# Shaping a minibinder interface with FlgN

The target was the flagellar protein FlgN from Legionella.

Target sequence: MAKNNTWYGLNLLPIYVEIVESQLEAAHAQLEKLQAAESQIEGIDPRTLMRLNKLYSSQKMDNWVFFDQCKQWRNSNPNTEQLRLIAYVEKNAAQLDLISRQILVLIESLQQKRRQEMADTGFDWLLKTFSGKSR

Starting binder sequence: MNIEYLIHKVKFNFRVYQRLAKKDPEIFKEERKKLYKEAKKLKAKVLEEYNEALEKGDPDDEEEIEELEEYLEELEEILEVLEKDIKKYEE

Computed backbone of the complex, before any changes:
Amino acid sequence: MAKNNTWYGLNLLPIYVEIVESQLEAAHAQLEKLQAAESQIEGIDPRTLMRLNKLYSSQKMDNWVFFDQCKQWRNSNPNTEQLRLIAYVEKNAAQLDLISRQILVLIESLQQKRRQEMADTGFDWLLKTFSGKSR
Amino acid sequence: MNIEYLIHKVKFNFRVYQRLAKKDPEIFKEERKKLYKEAKKLKAKVLEEYNEALEKGDPDDEEEIEELEEYLEELEEILEVLEKDIKKYEE
């Protein structure tokens, strides 16, 4: 259908296996780091949270590329082993999508905690000022 | 065709290229040229959209303009790498 789109041939299927495995491993590691930061008040640098939010917000598009590439491969007469690898890529891409959503939830939670901490710090400052006047 | 998807596809395929090109540059001989042409076409399309948004001057388009600027920067970086690799491996 899309005449000018660049799609890779079945000979590159093992590379896509490596890529999806690497991305899934990185996402797992990132989720663990964010979960640890969620339990501590000292969070991750706000600029890093913004970069991570952008990276994982685009994961939906990565899944489309993985699935579109796999669709092209399925239509190119793959053998049984190639079909197994295509299914493996599809499965791992689906897992990557789910983990990316979890990461985005944690990023929002950490950003909310930082906003609350800033509000609480300002409130404490006001209380100290007000309390000093009362005595 | 959605510019956002095309940008994402080019960036994804460039990451695939970068991983494999170090291991086996010959395997990507044709793919690097195809990716270069695709990225160049996409840059021209993004630049057209960017210039139209600037001419319109709508304050509500500020986020779109910043996003298009980021796309142009990313495409220029990709094109720069591919151009160097094309010269390097094409003798």

All structures were computer models, and every effect on binding was predicted from those models rather than measured.

## The first helix and its neighboring loop

The first variant changed binder Asn13 to Trp and Ile27 to Trp. Asn13, on the first helix, had hydrogen-bonded to target Tyr16 and the backbone of Thr6, and had rested against target Tyr8 while bonding to it through its own backbone. Ile27, in a loop, had only grazed target Leu12. The predicted effect was negative, so the starting design remained the reference, the best design so far and the basis for the next variant. The model could not place the variant reliably on the target. Tryptophan may have been too bulky for the polar site around Asn13, although neither change was tested alone.

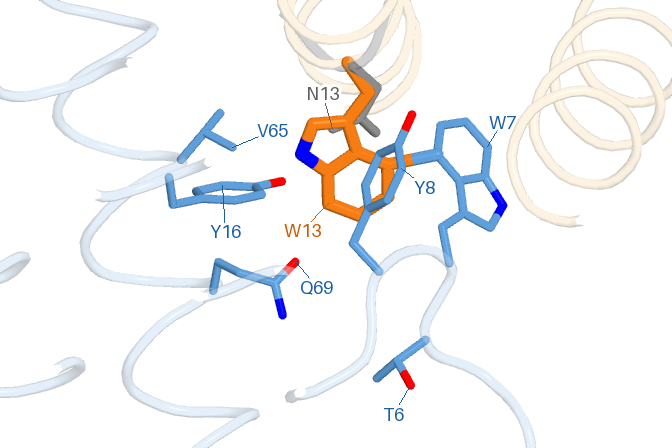
Binder Asn13 to Trp near target Thr6, Tyr8 and Tyr16, with the old side chain in gray, the new one in orange and target residues in blue. Each close-up shows one of several predicted models, with close polar atoms joined by dashes; the discussion ignores those that don't recur across predictions.

Next, binder Glu4, which lay against target Met61 near the start of the first helix, was changed to Gln. This had a positive predicted effect, and the variant became the reference. Gln4 only brushed Met61, so closer packing did not explain the gain. Glutamine is about the size of glutamate but uncharged, and it may have eased repulsion from acidic target residues such as Asp62.

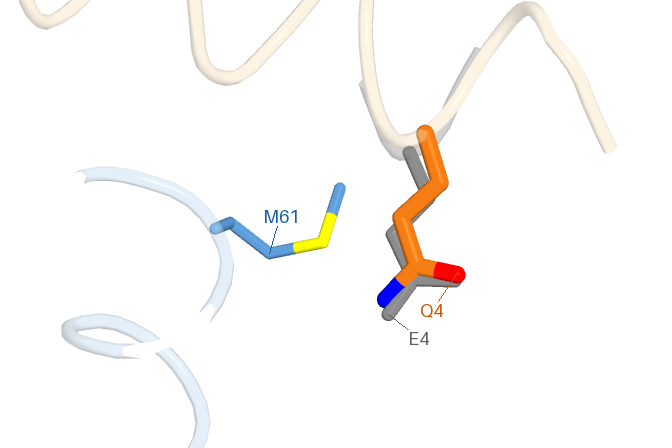
Binder Glu4 to Gln beside target Met61.

## The first and second helices

Binder Phe14 to His, on the first helix, was paired with Glu38 to Arg, on the second. Neither old residue had a persistent target contact in the reference. The predicted effect was negative, and both changes were dropped. His14 stayed out of contact, while Arg38 and binder Val10 met target Trp7, and binder Lys23 reached target Ile15. These added contacts did not account for the decline. Losing Phe14 might have disturbed the binder's own packing, but Arg38 could also have been responsible.

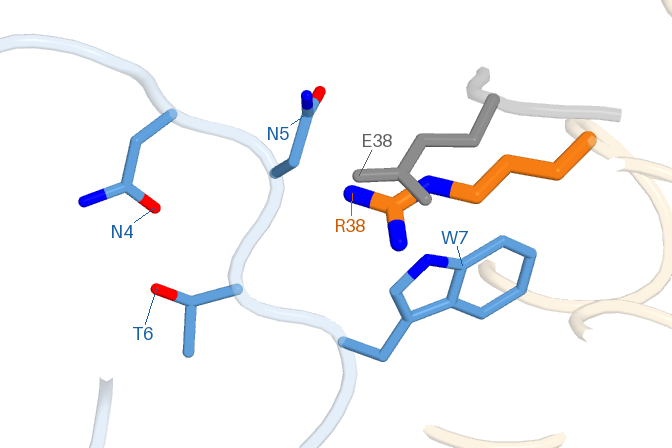
Binder Glu38 to Arg near target Asn4, Asn5, Thr6 and Trp7.

Another variant combined binder Tyr5 to Phe, Phe12 to Ala, Lys34 to Arg and Glu38 to Ile. Tyr5 had covered target Met61, Trp64 and Val65, and Phe12 had nestled among target Tyr16, Asp62, Val65 and Phe66. Lys34 had skimmed target Thr6 and Trp7, while Glu38 had no lasting partner. The predicted effect was strongly negative, and the reference stood. No dependable bound arrangement emerged. Alanine probably left much of the hydrophobic site around Phe12 empty, though the other changes may have contributed.

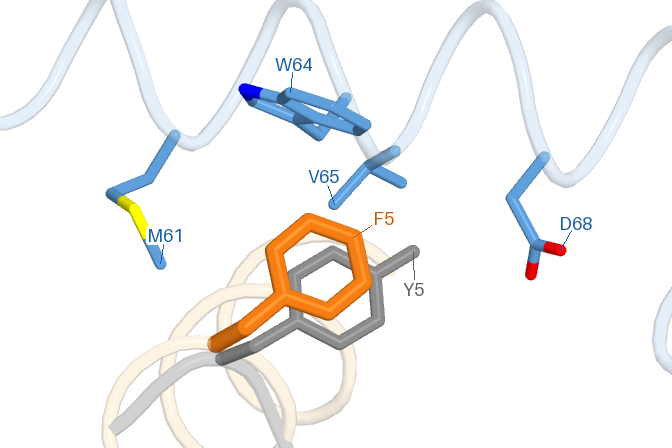
Binder Tyr5 to Phe, overlaid on the earlier design's pose, near target Met61, Trp64, Val65 and Asp68.

Binder Lys9 to Ser and Glu31 to Asp shortened side chains that had leaned on target Trp7 and Tyr8, respectively. Together they had a negative predicted effect and were not kept. The binder's position became uncertain. Shorter side chains may have given this aromatic stretch of target loop less support, but the two contributions could not be separated.

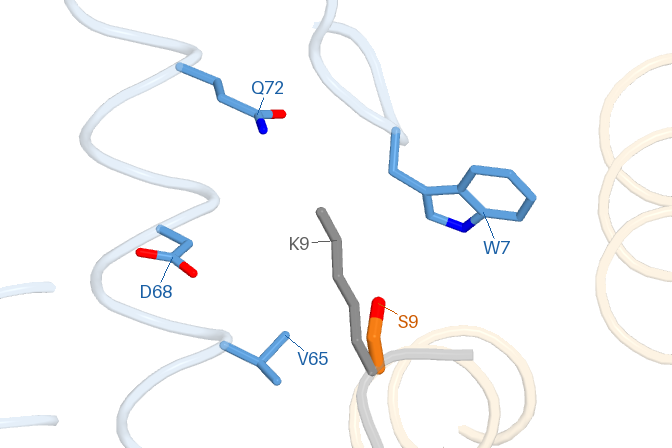
Binder Lys9 to Ser with target Trp7, Val65, Asp68 and Gln72.

The next variant changed binder Gln4 to Leu, Val10 to Ile, Leu35 to Lys and Glu38 to Trp. Gln4 had lightly touched target Met61, as Leu35 had target Tyr8, and the other two had no consistent contact. The predicted effect was strongly negative, leaving the reference in place. The model gave no trustworthy complex from which to read new contacts. A charge in place of Leu35 or a large ring at position 38 could have upset how the second helix fitted beside the target loop.

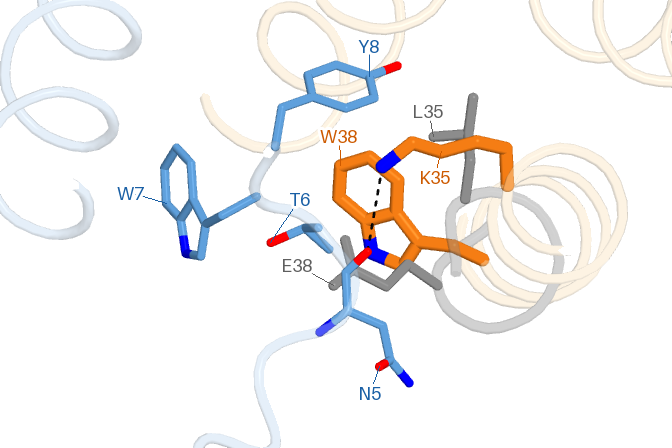
Binder Leu35 to Lys and Glu38 to Trp beside target Asn5, Thr6, Trp7 and Tyr8.

Binder Phe12 to Pro, Asn13 to Asp, Glu31 to Arg and Leu35 to Ala were then tried together. Phe12 had occupied the site formed by target Tyr16, Asp62, Val65 and Phe66, and Asn13 had hydrogen-bonded to target Tyr8 and Tyr16. Glu31 and, more faintly, Leu35 had also touched Tyr8. This set was discarded after a strongly negative predicted effect. Its placement on the target was unresolved. Proline lacks the backbone hydrogen that a helix needs for regular bonding, so distortion of the first helix was one plausible cause among several.

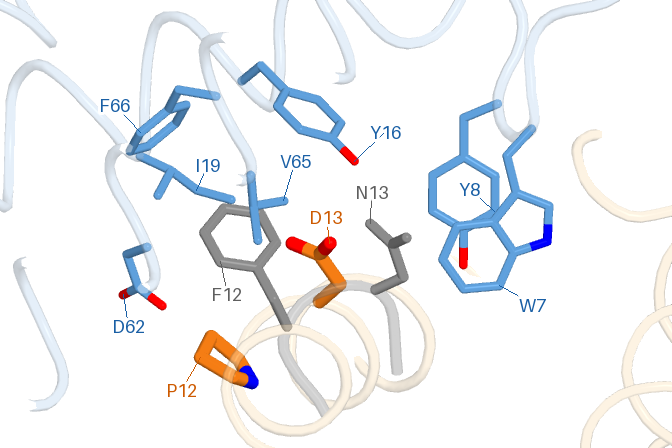
Binder Asn13 to Asp and Phe12 to Pro, overlaid on the earlier design's pose, near target Tyr8, Tyr16, Val65 and Phe66.

## The central face and the target's N-terminal loop

The following variant carried binder His8 to Ser, Lys9 to Asn, Phe12 to Met and Glu70 to Asp. His8 had contacted target Ser58 and Met61 and hydrogen-bonded to Asp62. Lys9 had rested on target Trp7, and Phe12 on target Tyr16, Asp62, Val65 and Phe66. Glu70, on the third helix, had no stable contact in the reference. The predicted effect was strongly positive, and all four changes entered the new reference.

Ser8 kept the hydrogen bond to target Asp62 and touched Trp64, while Asn9 met target Asn5 and bonded to the backbone of Thr6. Met12 lay among target Tyr16, Ile19, Val65 and Phe66, and Asp70 formed a salt bridge with target Lys54. Elsewhere, binder Leu6 reached target Asn4, and binder Lys11 hydrogen-bonded to target Ser58. Binder Tyr5 traded target Met61 and Val65 for target Met1, and binder Asn13 lost its backbone bond to target Tyr8. Smaller polar residues and a flexible methionine may have let the helix settle into a better fit, but no single change could be credited.

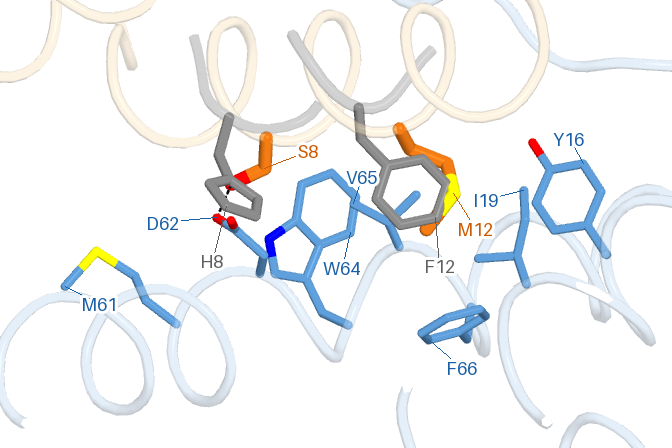
Binder Phe12 to Met and His8 to Ser among target Tyr16, Ile19, Asp62, Trp64, Val65 and Phe66.

Binder Asn9, which touched target Asn5 and bonded to the Thr6 backbone, was next changed to Phe. The predicted effect was roughly neutral, and Asn9 was retained. Phe9 lay against target Tyr8, and binder Asn13, Val16 and Glu31 gained contact with target Trp7. In exchange, binder Tyr5 and Leu6 lost target Met1 and Asn4, respectively, and Asn13 lost its bond to the Thr6 backbone. The target loop appeared to rearrange, with new aromatic packing offsetting the lost interactions.

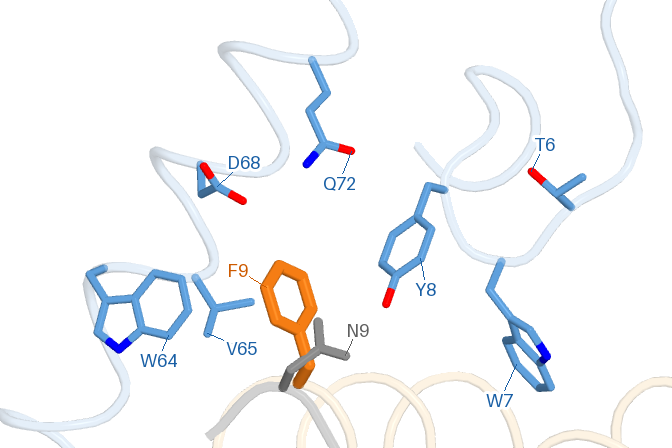
Binder Asn9 to Phe near target Thr6, Trp7, Tyr8 and Trp64.

Binder Tyr5 to Arg replaced a ring that now sat against target Met1 and Trp64. The change had a positive predicted effect and was carried forward. Arg5 preserved the Trp64 contact and added a salt bridge to target Asp68. Arginine probably suited this spot because its long side chain can lie along an aromatic ring while presenting a positive charge to a neighboring carboxylate.

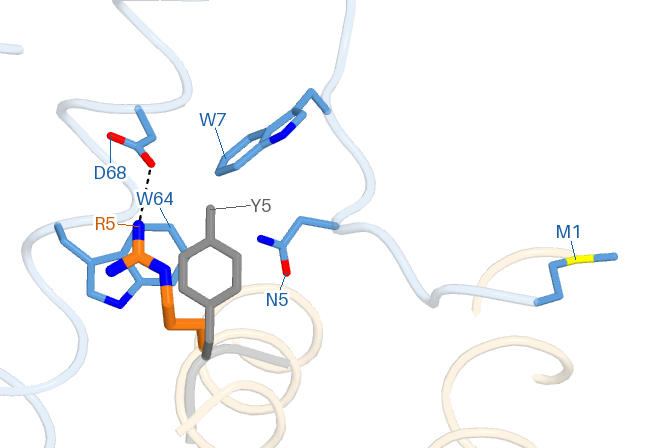
Binder Tyr5 to Arg with target Met1, Trp64 and Asp68.

Binder Leu6 to Gln was then combined with Glu38 to Asp. In this reference, Leu6 touched target Asn4 and Glu38 hydrogen-bonded to target Thr6. A positive predicted effect made this variant the reference. Both new residues kept those interactions, and binder Lys34 gained a hydrogen bond to Thr6. Glutamine may have matched the polar loop better, or the shorter aspartate may have helped position Lys34. The paired changes left that question open.

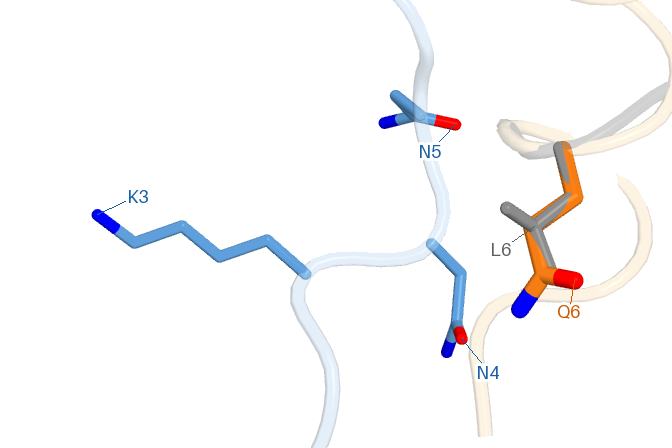
Binder Leu6 to Gln beside target Lys3, Asn4 and Asn5.

## The binder's N-terminus and the surface around target Ile19

The next variant changed binder Met1 to Glu and Arg15 to Lys. Met1, at the chain's tip, had no regular target partner, whereas Arg15 extended from the first helix onto target Ile19. The predicted effect was about neutral, and neither change was adopted. Lys15 made only glancing contact with target Ile19, Gln23 and Gln59. Binder Phe28 gained packing against target Tyr8, as did binder Lys34 against target Thr6, but binder Gln4 lost a hydrogen bond that it had by then formed with the backbone of target Met61. These small shifts may have cancelled out.

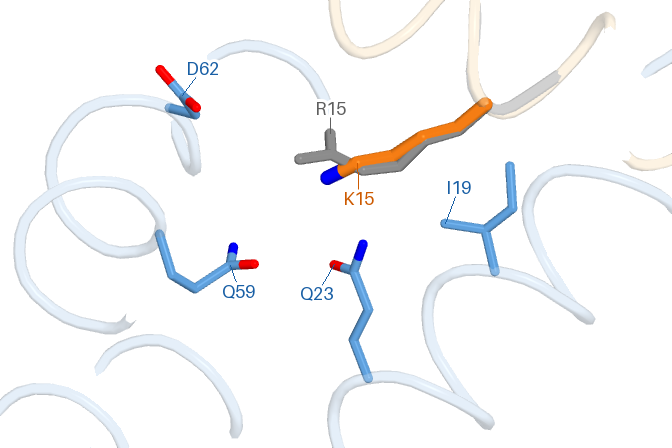
Binder Arg15 to Lys near target Ile19, Gln23, Gln59 and Asp62.

Binder Gln4 to Trp, Val16 to Phe, Leu20 to Pro and Glu31 to Tyr came together in another variant. Gln4 had touched target Met61 and bonded to its backbone. Val16 had fitted against target Tyr8, Ile15 and Tyr16, and Leu20 against target Leu12 and Ile15, while Glu31 no longer held a regular contact. The predicted effect was strongly negative, and the reference was unchanged. No convincing binding mode was found. Crowding by Phe16 and disruption of the first helix by Pro20 were reasonable suspects, though neither was isolated.

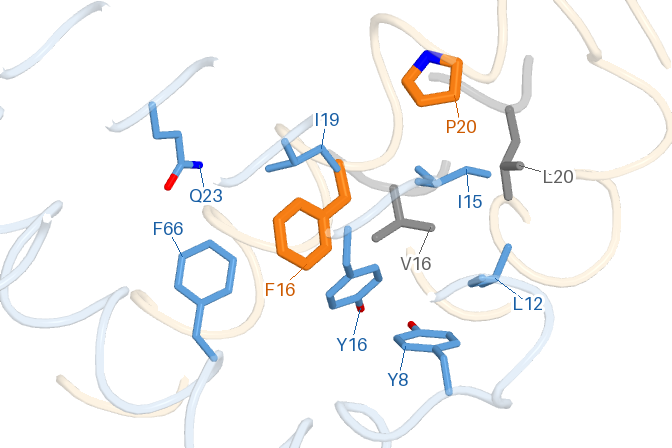
Binder Val16 to Phe and Leu20 to Pro among target Tyr8, Leu12, Ile15, Tyr16 and Ile19.

Binder Met1, which made no sustained contact with the target, was then changed to Glu on its own. The predicted effect was essentially neutral, so Met1 stayed. Glu1 also found no lasting partner, suggesting that this terminal position contributed little to the interface.

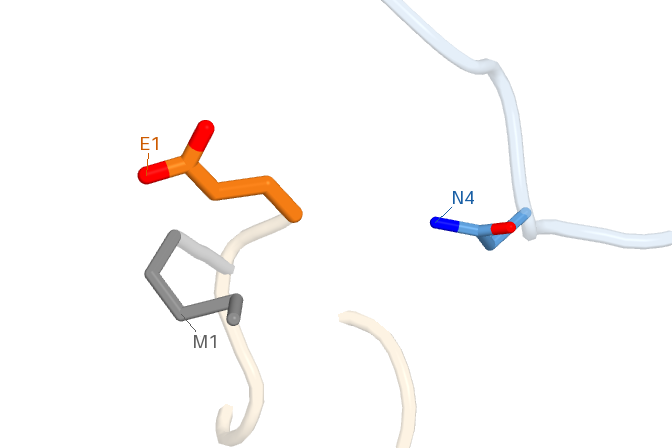
Binder Met1 to Glu with target Asn4.

Binder Arg15 to Lys was likewise tried alone, replacing the side chain that rested on target Ile19. With a roughly neutral predicted effect, it was not retained. Lys15 again skimmed target Ile19, Gln23 and Gln59, and binder Gln4 again lost its bond to the target Met61 backbone. Neither that bond nor the arginine's packing appeared decisive.

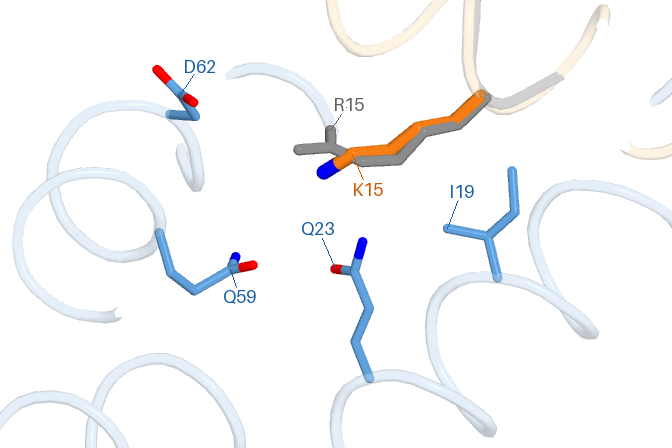
Binder Arg15 to Lys beside target Ile19, Gln23, Gln59 and Asp62.

Binder Arg15 to Tyr put an uncharged ring in place of the same neighbor of target Ile19. The predicted effect was close to neutral, and the reference kept Arg15. Tyr15 only brushed target Ile19 and Gln23. Since arginine, lysine and tyrosine fared alike, this position probably lay on a tolerant edge of the interface.

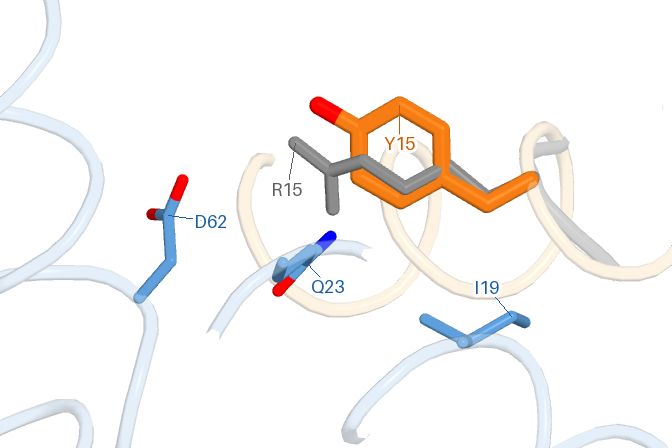
Binder Arg15 to Tyr near target Ile19, Gln23 and Asp62.

## The interface as a whole

The best design was the reference established by Leu6 to Gln and Glu38 to Asp. It also carried Glu4 to Gln, Tyr5 to Arg, His8 to Ser, Lys9 to Asn, Phe12 to Met and Glu70 to Asp. Relative to the start, the combined predicted effect was strongly positive, and the interface was modelled with confidence.

Final binder sequence: MNIQRQISNVKMNFRVYQRLAKKDPEIFKEERKKLYKDAKKLKAKVLEEYNEALEKGDPDDEEEIEELEDYLEELEEILEVLEKDIKKYEE

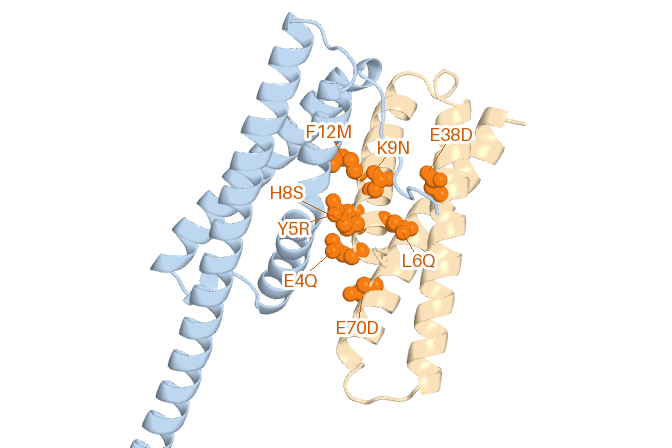
The whole final complex, with the target in pale blue, the binder in pale orange and side chains that differ from the start as orange spheres.

The predictions favored a binder whose first helix carried most of the interface. Its hydrophobic center comprised Met12, Val16 and Leu20, medium-sized side chains that together covered target Tyr8, Leu12, Ile15, Tyr16, Ile19, Val65 and Phe66. Polar binder residues followed the target's N-terminal loop: Gln6 met Asn4, while Asn9, Asn13, Lys34 and Asp38 hydrogen-bonded to Thr6.

Near the target's acidic helix surface, single changes supported a neutral glutamine at binder position 4 and an arginine at position 5, paired with target Asp68. The favored design also placed a small Ser8 and a positive Lys11 against target Asp62, Arg19 and Lys23 against target Glu18, and Asp70 against target Lys54, although none of these was tested alone. Binder positions 1 and 15 tolerated the replacements tried, and position 9 accepted phenylalanine without a clear gain.

The predictions disfavored variants with proline in the binder's first helix, alanine at position 12, replacements for Asn13 or Leu35, or bulky residues at positions 16 and 38. Those warnings all came from combined changes, so they applied most firmly to the combinations tested.